# Reshaping a minibinder for a Sphingomonadales exonuclease domain-containing protein

The target, an exonuclease domain-containing protein from Sphingomonadales: MKDILTQTDRRVAILDIEASALGAGSYPIEVGVALVQGGPKPIETGARIIRPTPSWRKSGTWSPASEAVHGLSVETLNQHGHDPGEVYSWLNALLGQHVIVATDAPRYDQDWLDRLIDAAGQEQQFTIYHFEVLTHGFSADQHSHLAYLLRRSPIPHRAAPDALRLATKLMEAQLGYPPRTAPMEPTTSD

The starting minibinder, 84 residues long: SENEEYAQEIVETLKMVRDYLKEEAGDEEGVEEAEEFIEALEEGDLDGLDELAEFVEEFRDEHPTKKNRKIVNVIKYYIKKIQQ

A model of the two together, with the target as the first chain:
């Protein structure tokens, strides 16, 4: 049985990206990570909201319906969002070595990640996978338990809580009991 | 009008539901139902919004991907705007 979620030589991260809209012209506005570290360590979460570039504001799409879901205004992003380069450097520091990075929407998250990387002027240093790579070795009972847990859990539609939701339910389905969780320690003043 | 704009937003988003049902789920009954709601909205018929809400909630429950849940939330947002 492959047990990727408990391996000691690799870590797992769940990535979530929130965007300005659903379709064409959308751009990333928040990234969130839930990092599964193995052993007794809690699942750690962190997030960064993103200051839209001038190009994104000029040519991109801002959806009021999406805003009602995620709760982030353009004004908040402009005033308090991190520079795209800073956000991408943060992601690379977390995800760039010895981490399996997974999401439940890899095509959409990859498209938004591509826009972030283009704005940062850097190159992608990790691959994102569908979270099903993490459940390949699950028994039928573990698959059923995961489906039950996900069906019952609310979706907050913010990047760190959404990433944490998937990570905790994956780990609970694997372990048979809920994992501990904690926010990441900041690396600088936030 | 504002309701015409909201209805058009619903139509555009409901096309994403229809396309998923056709291309990913192979659910021809669901495709026909989505198309009936789209046609009603395009003709300005707003009487079926409660039924539309039930339809998209069932879609979300049967196909609970992150994107599909966002699609449903957008549709419900505009339904509420019309019904206020």
């Amino acid at each position: 049985m492959k047990d990727i979620l408990t391996q000691t030589d690799r870590r797992v991260a769940i990535l979530d990206i929130e965007a300005s809209a659903l379709g064409a012209g959308s751009y990333p506005i928040e990234v969130g990570v839930a990092l599964v570290q193995g052993g007794p360590k809690p699942i750690e979460t962190g997030a960064r909201i993103i200051r839209p570039t001038p190009s994104w504001r000029k040519s991109g799409t801002w959806s009021p319906a999406s805003e009602a879901v995620h709760g982030l205004s353009v004004e908040t992003l402009n005033q308090h969002g991190h520079d795209p380069g800073e956000v991408y450097s943060w992601l690379n520091a977390l995800l760039g070595q010895h981490v399996i990075v997974a999401t439940d929407a890899p095509r959409y998250d990859q498209d938004w990640l591509d826009r972030l990387i283009d704005a940062a002027g850097q190159e992608q240093q990790f691959t994102i996978y569908h979270f099903e790579v993490l459940t390949h070795g699950f028994s039928a009972d573990q698959h059923s338990h995961l489906a039950y847990l996900l069906r019952r859990s609310p979706i907050p539609h913010r990047a760190a809580p959404d990433a944490l939701r998937l990570a905790t339910k994956l780990m609970e389905a694997q372990l048979g009991y809920p994992p501990r969780t904690a926010p990441m320690e900041p690396t600088t003043s936030d | 009008s504002e309701n015409e704009e909201y209805a058009q937003e619903i139509v555009e988003t409901l096309k994403m539901v229809r396309d998923y049902l056709k291309e990913e789920a192979g659910d021809e009954e669901g495709v026909e139902e989505a198309e009936e709601f789209i046609e009603a909205l395009e003709e300005g018929d707003l009487d079926g919004l409660d039924e539309l809400a039930e339809f998209v909630e069932e879609f979300r429950d049967e196909h609970p991907t992150k994107k599909n849940r966002k699609i449903v939330n957008v549709i419900k947002y505009y339904i509420k705007k019309i019904q206020q």

The target site has a largely nonpolar patch formed by L22, P64, A65, A68 and V69. Alongside lie I155, H157 and Y108, the acidic D16, E18, D104, D109 and D162, and the basic R107, R151 and R165. The binder meets this surface mainly through helix 4.

Every structure and binding outcome here comes from computation, and none has been measured. Each round modifies the current lead, the best design so far.

## Round 1: T to W at position 13, Y to F at position 77

What happens if binder T13, in helix 1, becomes tryptophan while Y77, in helix 4, becomes phenylalanine? T13 grazes target L22, and Y77 rests against target P64, A65 and A68.

The predicted effect is negative, and the starting design stays. No reliable binding arrangement emerges, so the fault could lie with the added bulk, the missing hydroxyl or both.

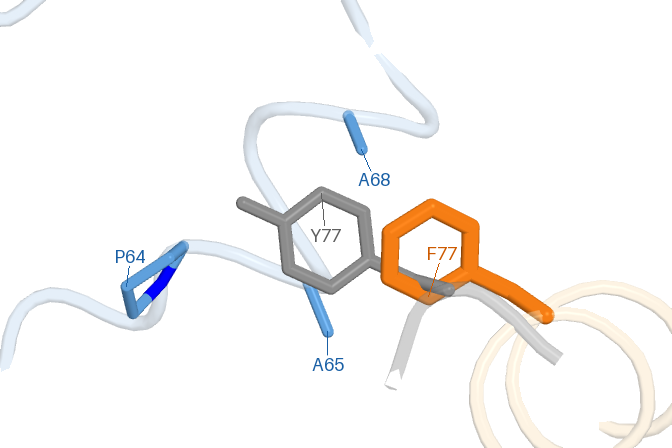
Y to F at position 77 beside target P64, A65 and A68, with the old side chain gray, the new one orange and target residues blue. Dashes in these pictures mark polar contacts in a single prediction; the text follows the consensus of the predictions, so the two can differ.

## Round 2: D to E at position 50

Does it matter if binder D50, a helix 3 residue with no lasting target contact, lengthens to glutamate?

The substitution is predicted to be neutral and is not kept. Binder K66 now lies against target D16, but E50 still makes no stable contact, which probably explains the indifference.

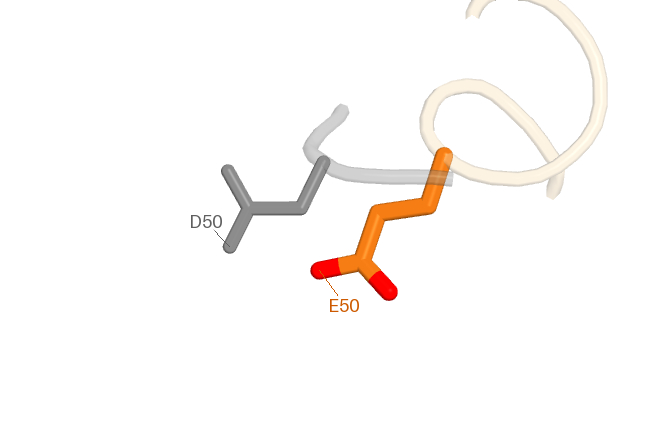
D to E at position 50, with no target residue near enough to draw.

## Round 3: N to V at position 73, Y to L at position 77

How does helix 4 fare with valine at 73 and leucine at 77? Binder N73 skims target V69 and H157, while Y77 covers target P64, A65 and A68.

Computed binding goes down, and the pair is dropped. The binder cannot be placed with confidence. Both pairs that remove Y77 do poorly, hinting that it matters, though neither isolates it.

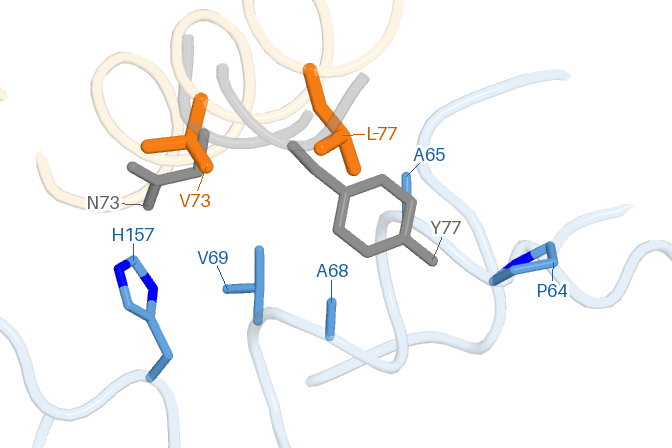
N to V at position 73 and Y to L at position 77, with target P64, A65, A68, V69 and H157.

## Round 4: K to W at position 66

Binder K66 opens helix 4 and forms a salt bridge with target D16. What does tryptophan do there?

This variant is predicted to bind more weakly and is discarded. The modelled complex is too uncertain to show contacts, but a large ring may fit badly among this region's charged groups.

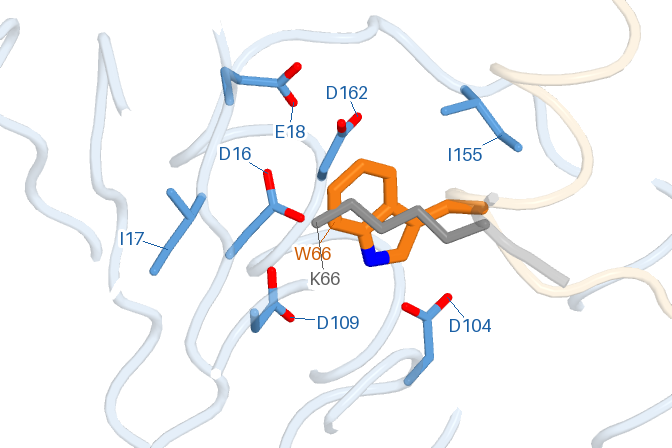
K to W at position 66, with target residues including D16, E18, D104 and D162.

## Round 5: I to F at position 71

Binder I71, in helix 4, only brushes target L22. Does the larger phenylalanine make a difference?

Computed binding stays about level, so isoleucine remains. F71 lies against target L22 and Y108, binder P64 meets target L150 and R151, and binder K66 leans on target D16. These added contacts leave the flat result unexplained.

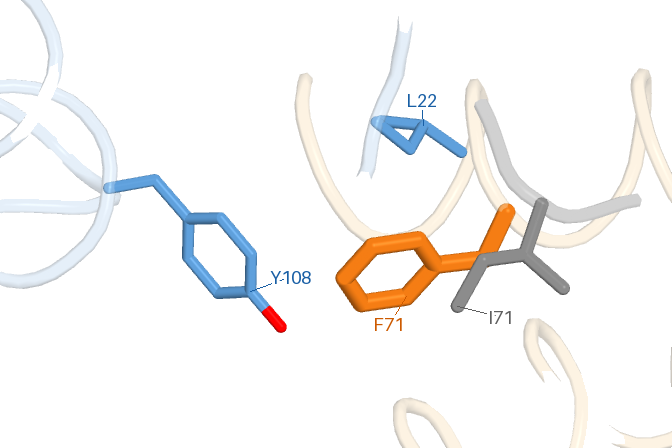
I to F at position 71, with target L22 and Y108.

## Round 6: I to T at position 71, N to T at position 73

What if both of these helix 4 positions become threonine? Binder I71 lightly touches target L22, as N73 does target V69 and H157.

The predicted effect is neutral, and neither is retained. T71 still only grazes target L22, while T73 settles against target V69. The two effects may be small, or may cancel.

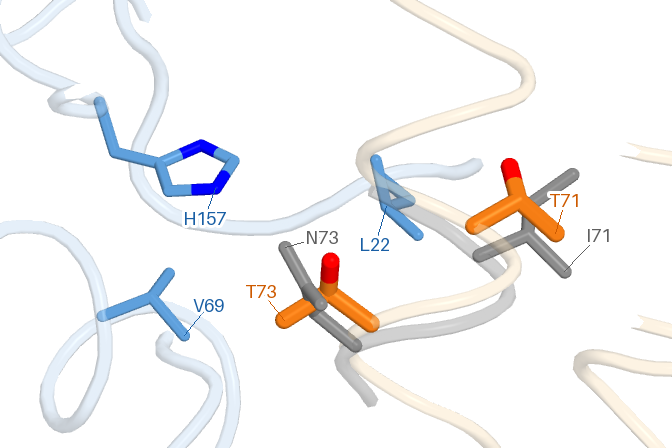
I to T at position 71 and N to T at position 73, with target L22, V69 and H157.

## Round 7: K to P at position 66

What follows if proline replaces binder K66, the salt-bridge partner of target D16?

The design is predicted to bind more tightly and becomes the current lead. P66 sits against target D104 and D162. In the preceding binder loop, T65 hydrogen-bonds to target D104 and P64 meets target L150 and R151, although binder K67 leaves target Y108. Proline often suits a helix's first turn, and its compact ring may organize this corner better than lysine or tryptophan.

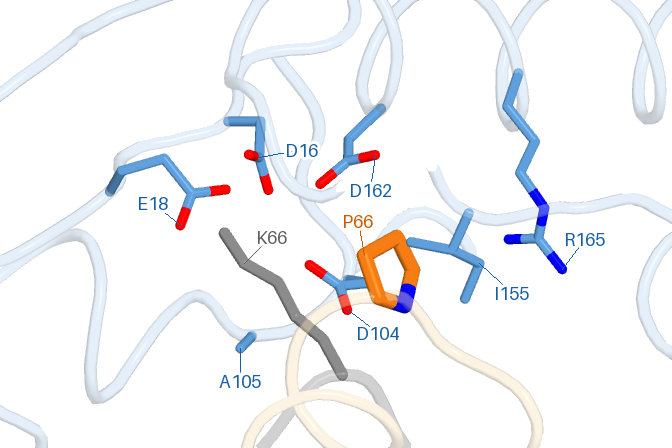
K to P at position 66, with target residues including D16, D104 and D162.

## Round 8: N to L at position 73

In the current lead, binder N73 hydrogen-bonds to target H157. How does leucine compare?

Computed binding goes up, and L73 is carried forward. It presses against target V69 and H157. Leucine favors helices and reaches farther than threonine or valine, so it plausibly covers this surface well enough to outweigh the lost hydrogen bond.

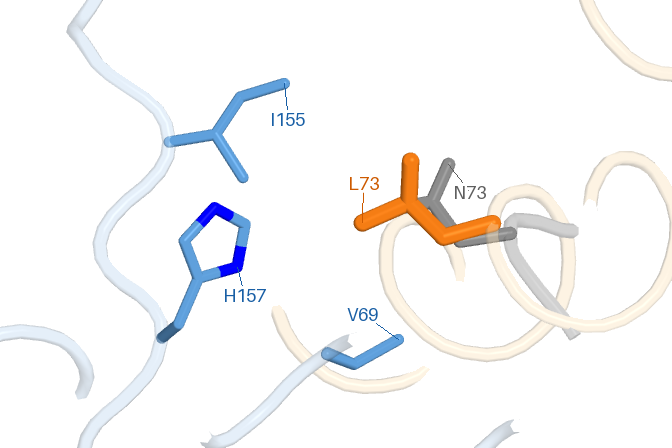
N to L at position 73, with target V69, I155 and H157.

## Round 9: P to Y at position 64

Binder P64, in the loop before helix 4, rests on target L150 and R151. What does tyrosine change?

Predicted binding hardly moves, so proline stays. Y64 keeps both neighbors and adds target I155. Binder K67 trades target D104 for Y108, and binder R69 loses its hydrogen bond to the backbone of target R151. Gains and losses may balance.

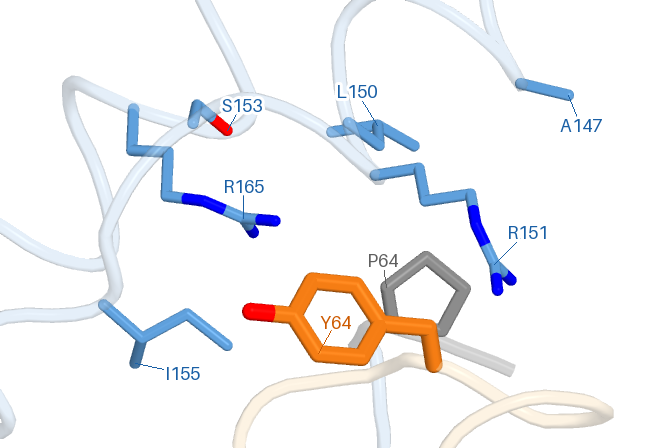
P to Y at position 64, with target residues including L150, R151 and I155.

## Round 10: R to D at position 69

What does reversing the charge of binder R69 do? This helix 4 arginine hydrogen-bonds to the target backbone at L150 and R151 and lies against target R151, I155 and the similarly charged R165.

The predicted effect is strongly positive, and D69 joins the current lead. It contacts target I155 and hydrogen-bonds to target H157. Binder P66 gains target I155, and binder K70 gains target S66 and a hydrogen bond to the backbone of A19, while binder K67 loses its packing against target D104. Aspartate likely both relieves repulsion near the target's arginines and gives the histidine a partner.

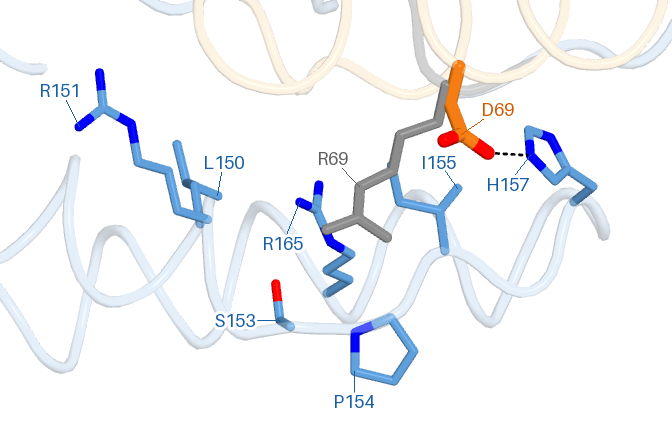
R to D at position 69, with target residues including R151, I155, H157 and R165.

## Round 11: I to N at position 71

Binder I71 now rests against target L22. How does asparagine behave in its place?

The substitution is predicted to be deleterious and is set aside. N71 scarcely reaches target L22, and binder K70 loses its salt bridge to target E18. A polar amide is probably a poor partner for leucine. Threonine may have been tolerated earlier because this contact was then marginal.

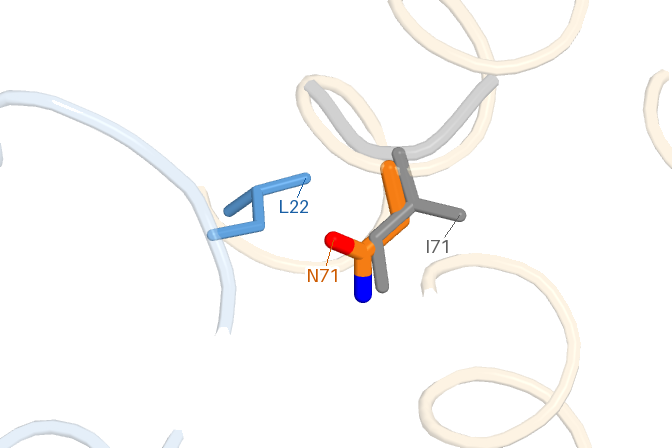
I to N at position 71, with target L22.

## Round 12: D to N at position 69

Binder D69 touches target I155 and hydrogen-bonds to target H157. What happens with asparagine, its uncharged counterpart?

Computed binding goes down, so aspartate stays. N69 makes the same contacts, which therefore cannot explain the drop. The negative charge itself may count, perhaps through attraction to nearby target R165.

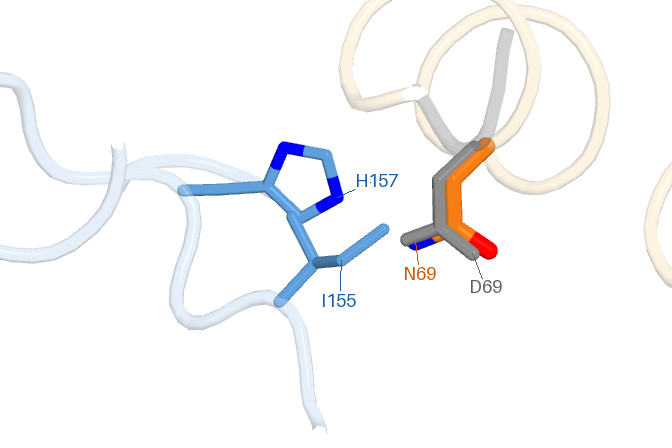
D to N at position 69, with target I155 and H157.

## Round 13: D to L at position 69

Given that binder D69 lies against nonpolar target I155 as well as H157, how does leucine do?

It is predicted to bind far more weakly and is rejected. L69 keeps only target I155. Binder K70 loses its bond to target A19, binder I71 loses its packing with target L22, and binder E24 nears the like-charged target E132, although binder K67 regains packing with target D104. Losing both charge and hydrogen bond plausibly costs more than losing charge alone.

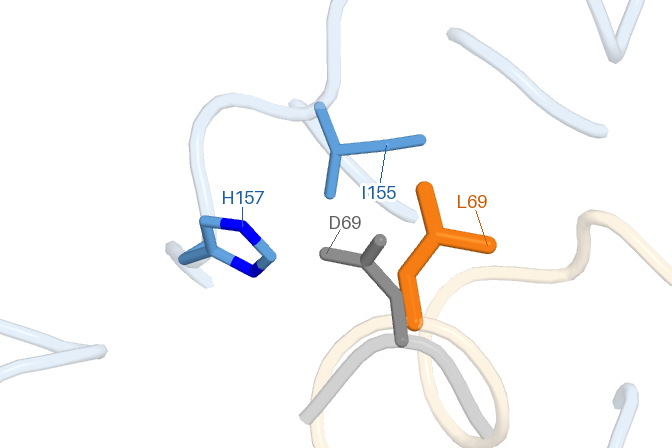
D to L at position 69, with target I155 and H157.

## Round 14: T to F at position 13, P to V at position 66

What comes of pairing phenylalanine at 13 with valine at 66? Binder T13 skims target L22, and P66 sits against target D104, I155 and D162.

The predicted effect is negative, and the current lead stands. F13 packs against target L22, while V66 keeps proline's neighbors and hydrogen-bonds through its backbone to target D104. Binder K67 loses its own backbone bond to that aspartate, and binder K70 gains target H157 but loses its bond to A19. Lost rigidity may be responsible, but the two substitutions cannot be separated.

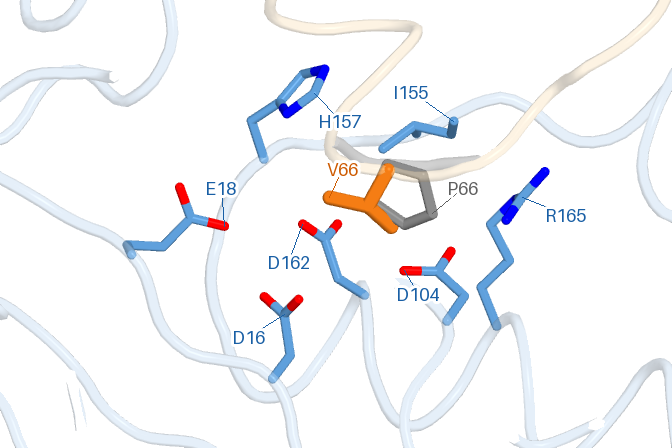
P to V at position 66, with target residues including D104, I155 and D162.

## Round 15: E to D at position 23, K to L at position 70

Binder E23, in helix 1, forms a salt bridge with target R107. Binder K70 forms another with target E18, bonds to the backbone of target A19, and touches target L22, S66 and V69. What if they become aspartate and leucine?

The pair is predicted to be beneficial, and both are kept. D23 just brushes target R107, and L70 lies on target L22 and V69. Binder P64 loses a backbone bond to target R165, while binder T65 and P66 lose packing with target D104 and D162, respectively. Leucine may cover the nonpolar patch without the cost of burying a charge, though neither substitution is tested alone.

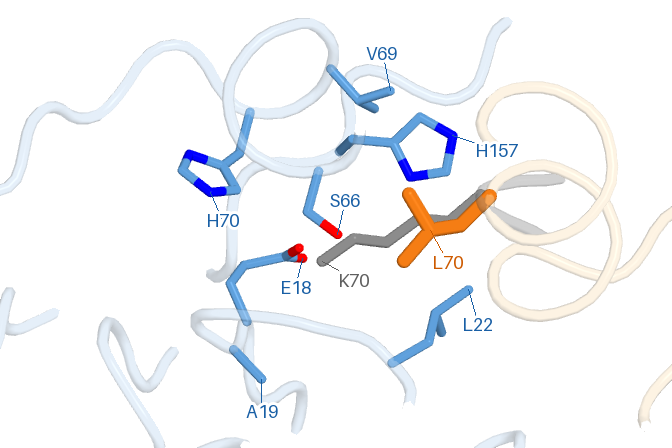
K to L at position 70, with target residues including E18, A19, L22 and V69.

## Round 16: T to K at position 65

Binder T65, in the loop, now only grazes target D104 and I155. Does a positively charged lysine alter things?

Computed binding is essentially unchanged, and threonine stays. K65 makes only glancing contact with target D104, H130 and I155, so its charge probably finds no steady partner.

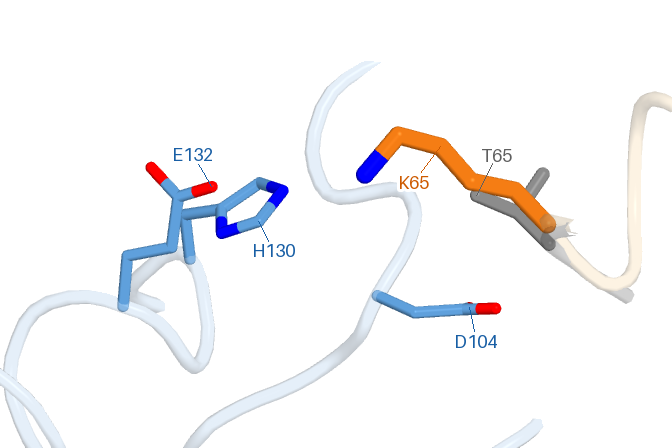
T to K at position 65, with target D104, H130 and E132.

## The resulting design

The best design overall comes from round 15: SENEEYAQEIVETLKMVRDYLKDEAGDEEGVEEAEEFIEALEEGDLDGLDELAEFVEEFRDEHPTPKNDLIVLVIKYYIKKIQQ

It carries E to D at position 23, K to P at 66, R to D at 69, K to L at 70 and N to L at 73. It is predicted to bind far more tightly than the start, with a confidently modelled interface.

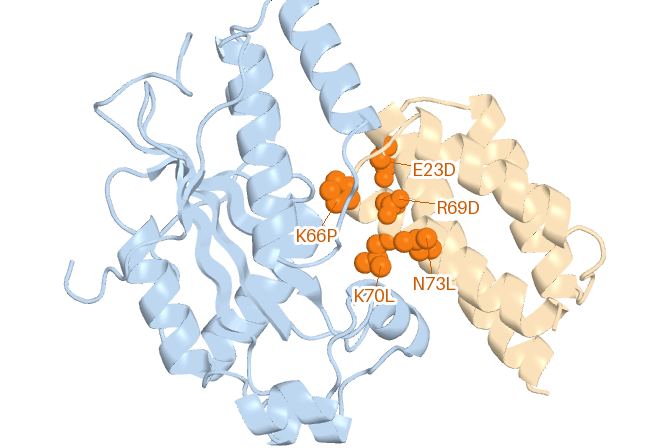
The whole final complex, with the target pale blue, the binder pale orange and side chains that differ from the start as orange spheres.

## What this target wants from a binder

The predictions favor a helix with a nonpolar face. Binder L70, I71, L73 and V74, joined by M16 from helix 1, cover target L22, A65 and V69, while binder Y77 and Y78 extend that face around target A65. At the helix's beginning, they favor compact proline at 66 against target D104 and I155 and, most clearly, aspartate at 69 bonded to target H157. Binder K67, never varied, pairs with target D109 and lies against target A105, Y108 and W112.

The predictions disfavor a positive or uncharged residue at 69, tryptophan at 66 and asparagine at 71, and, less certainly, replacing Y77. The substitutions tried at binder positions 50, 64 and 65 offer little. Matching local charge and polarity appears to matter more than accumulating contacts.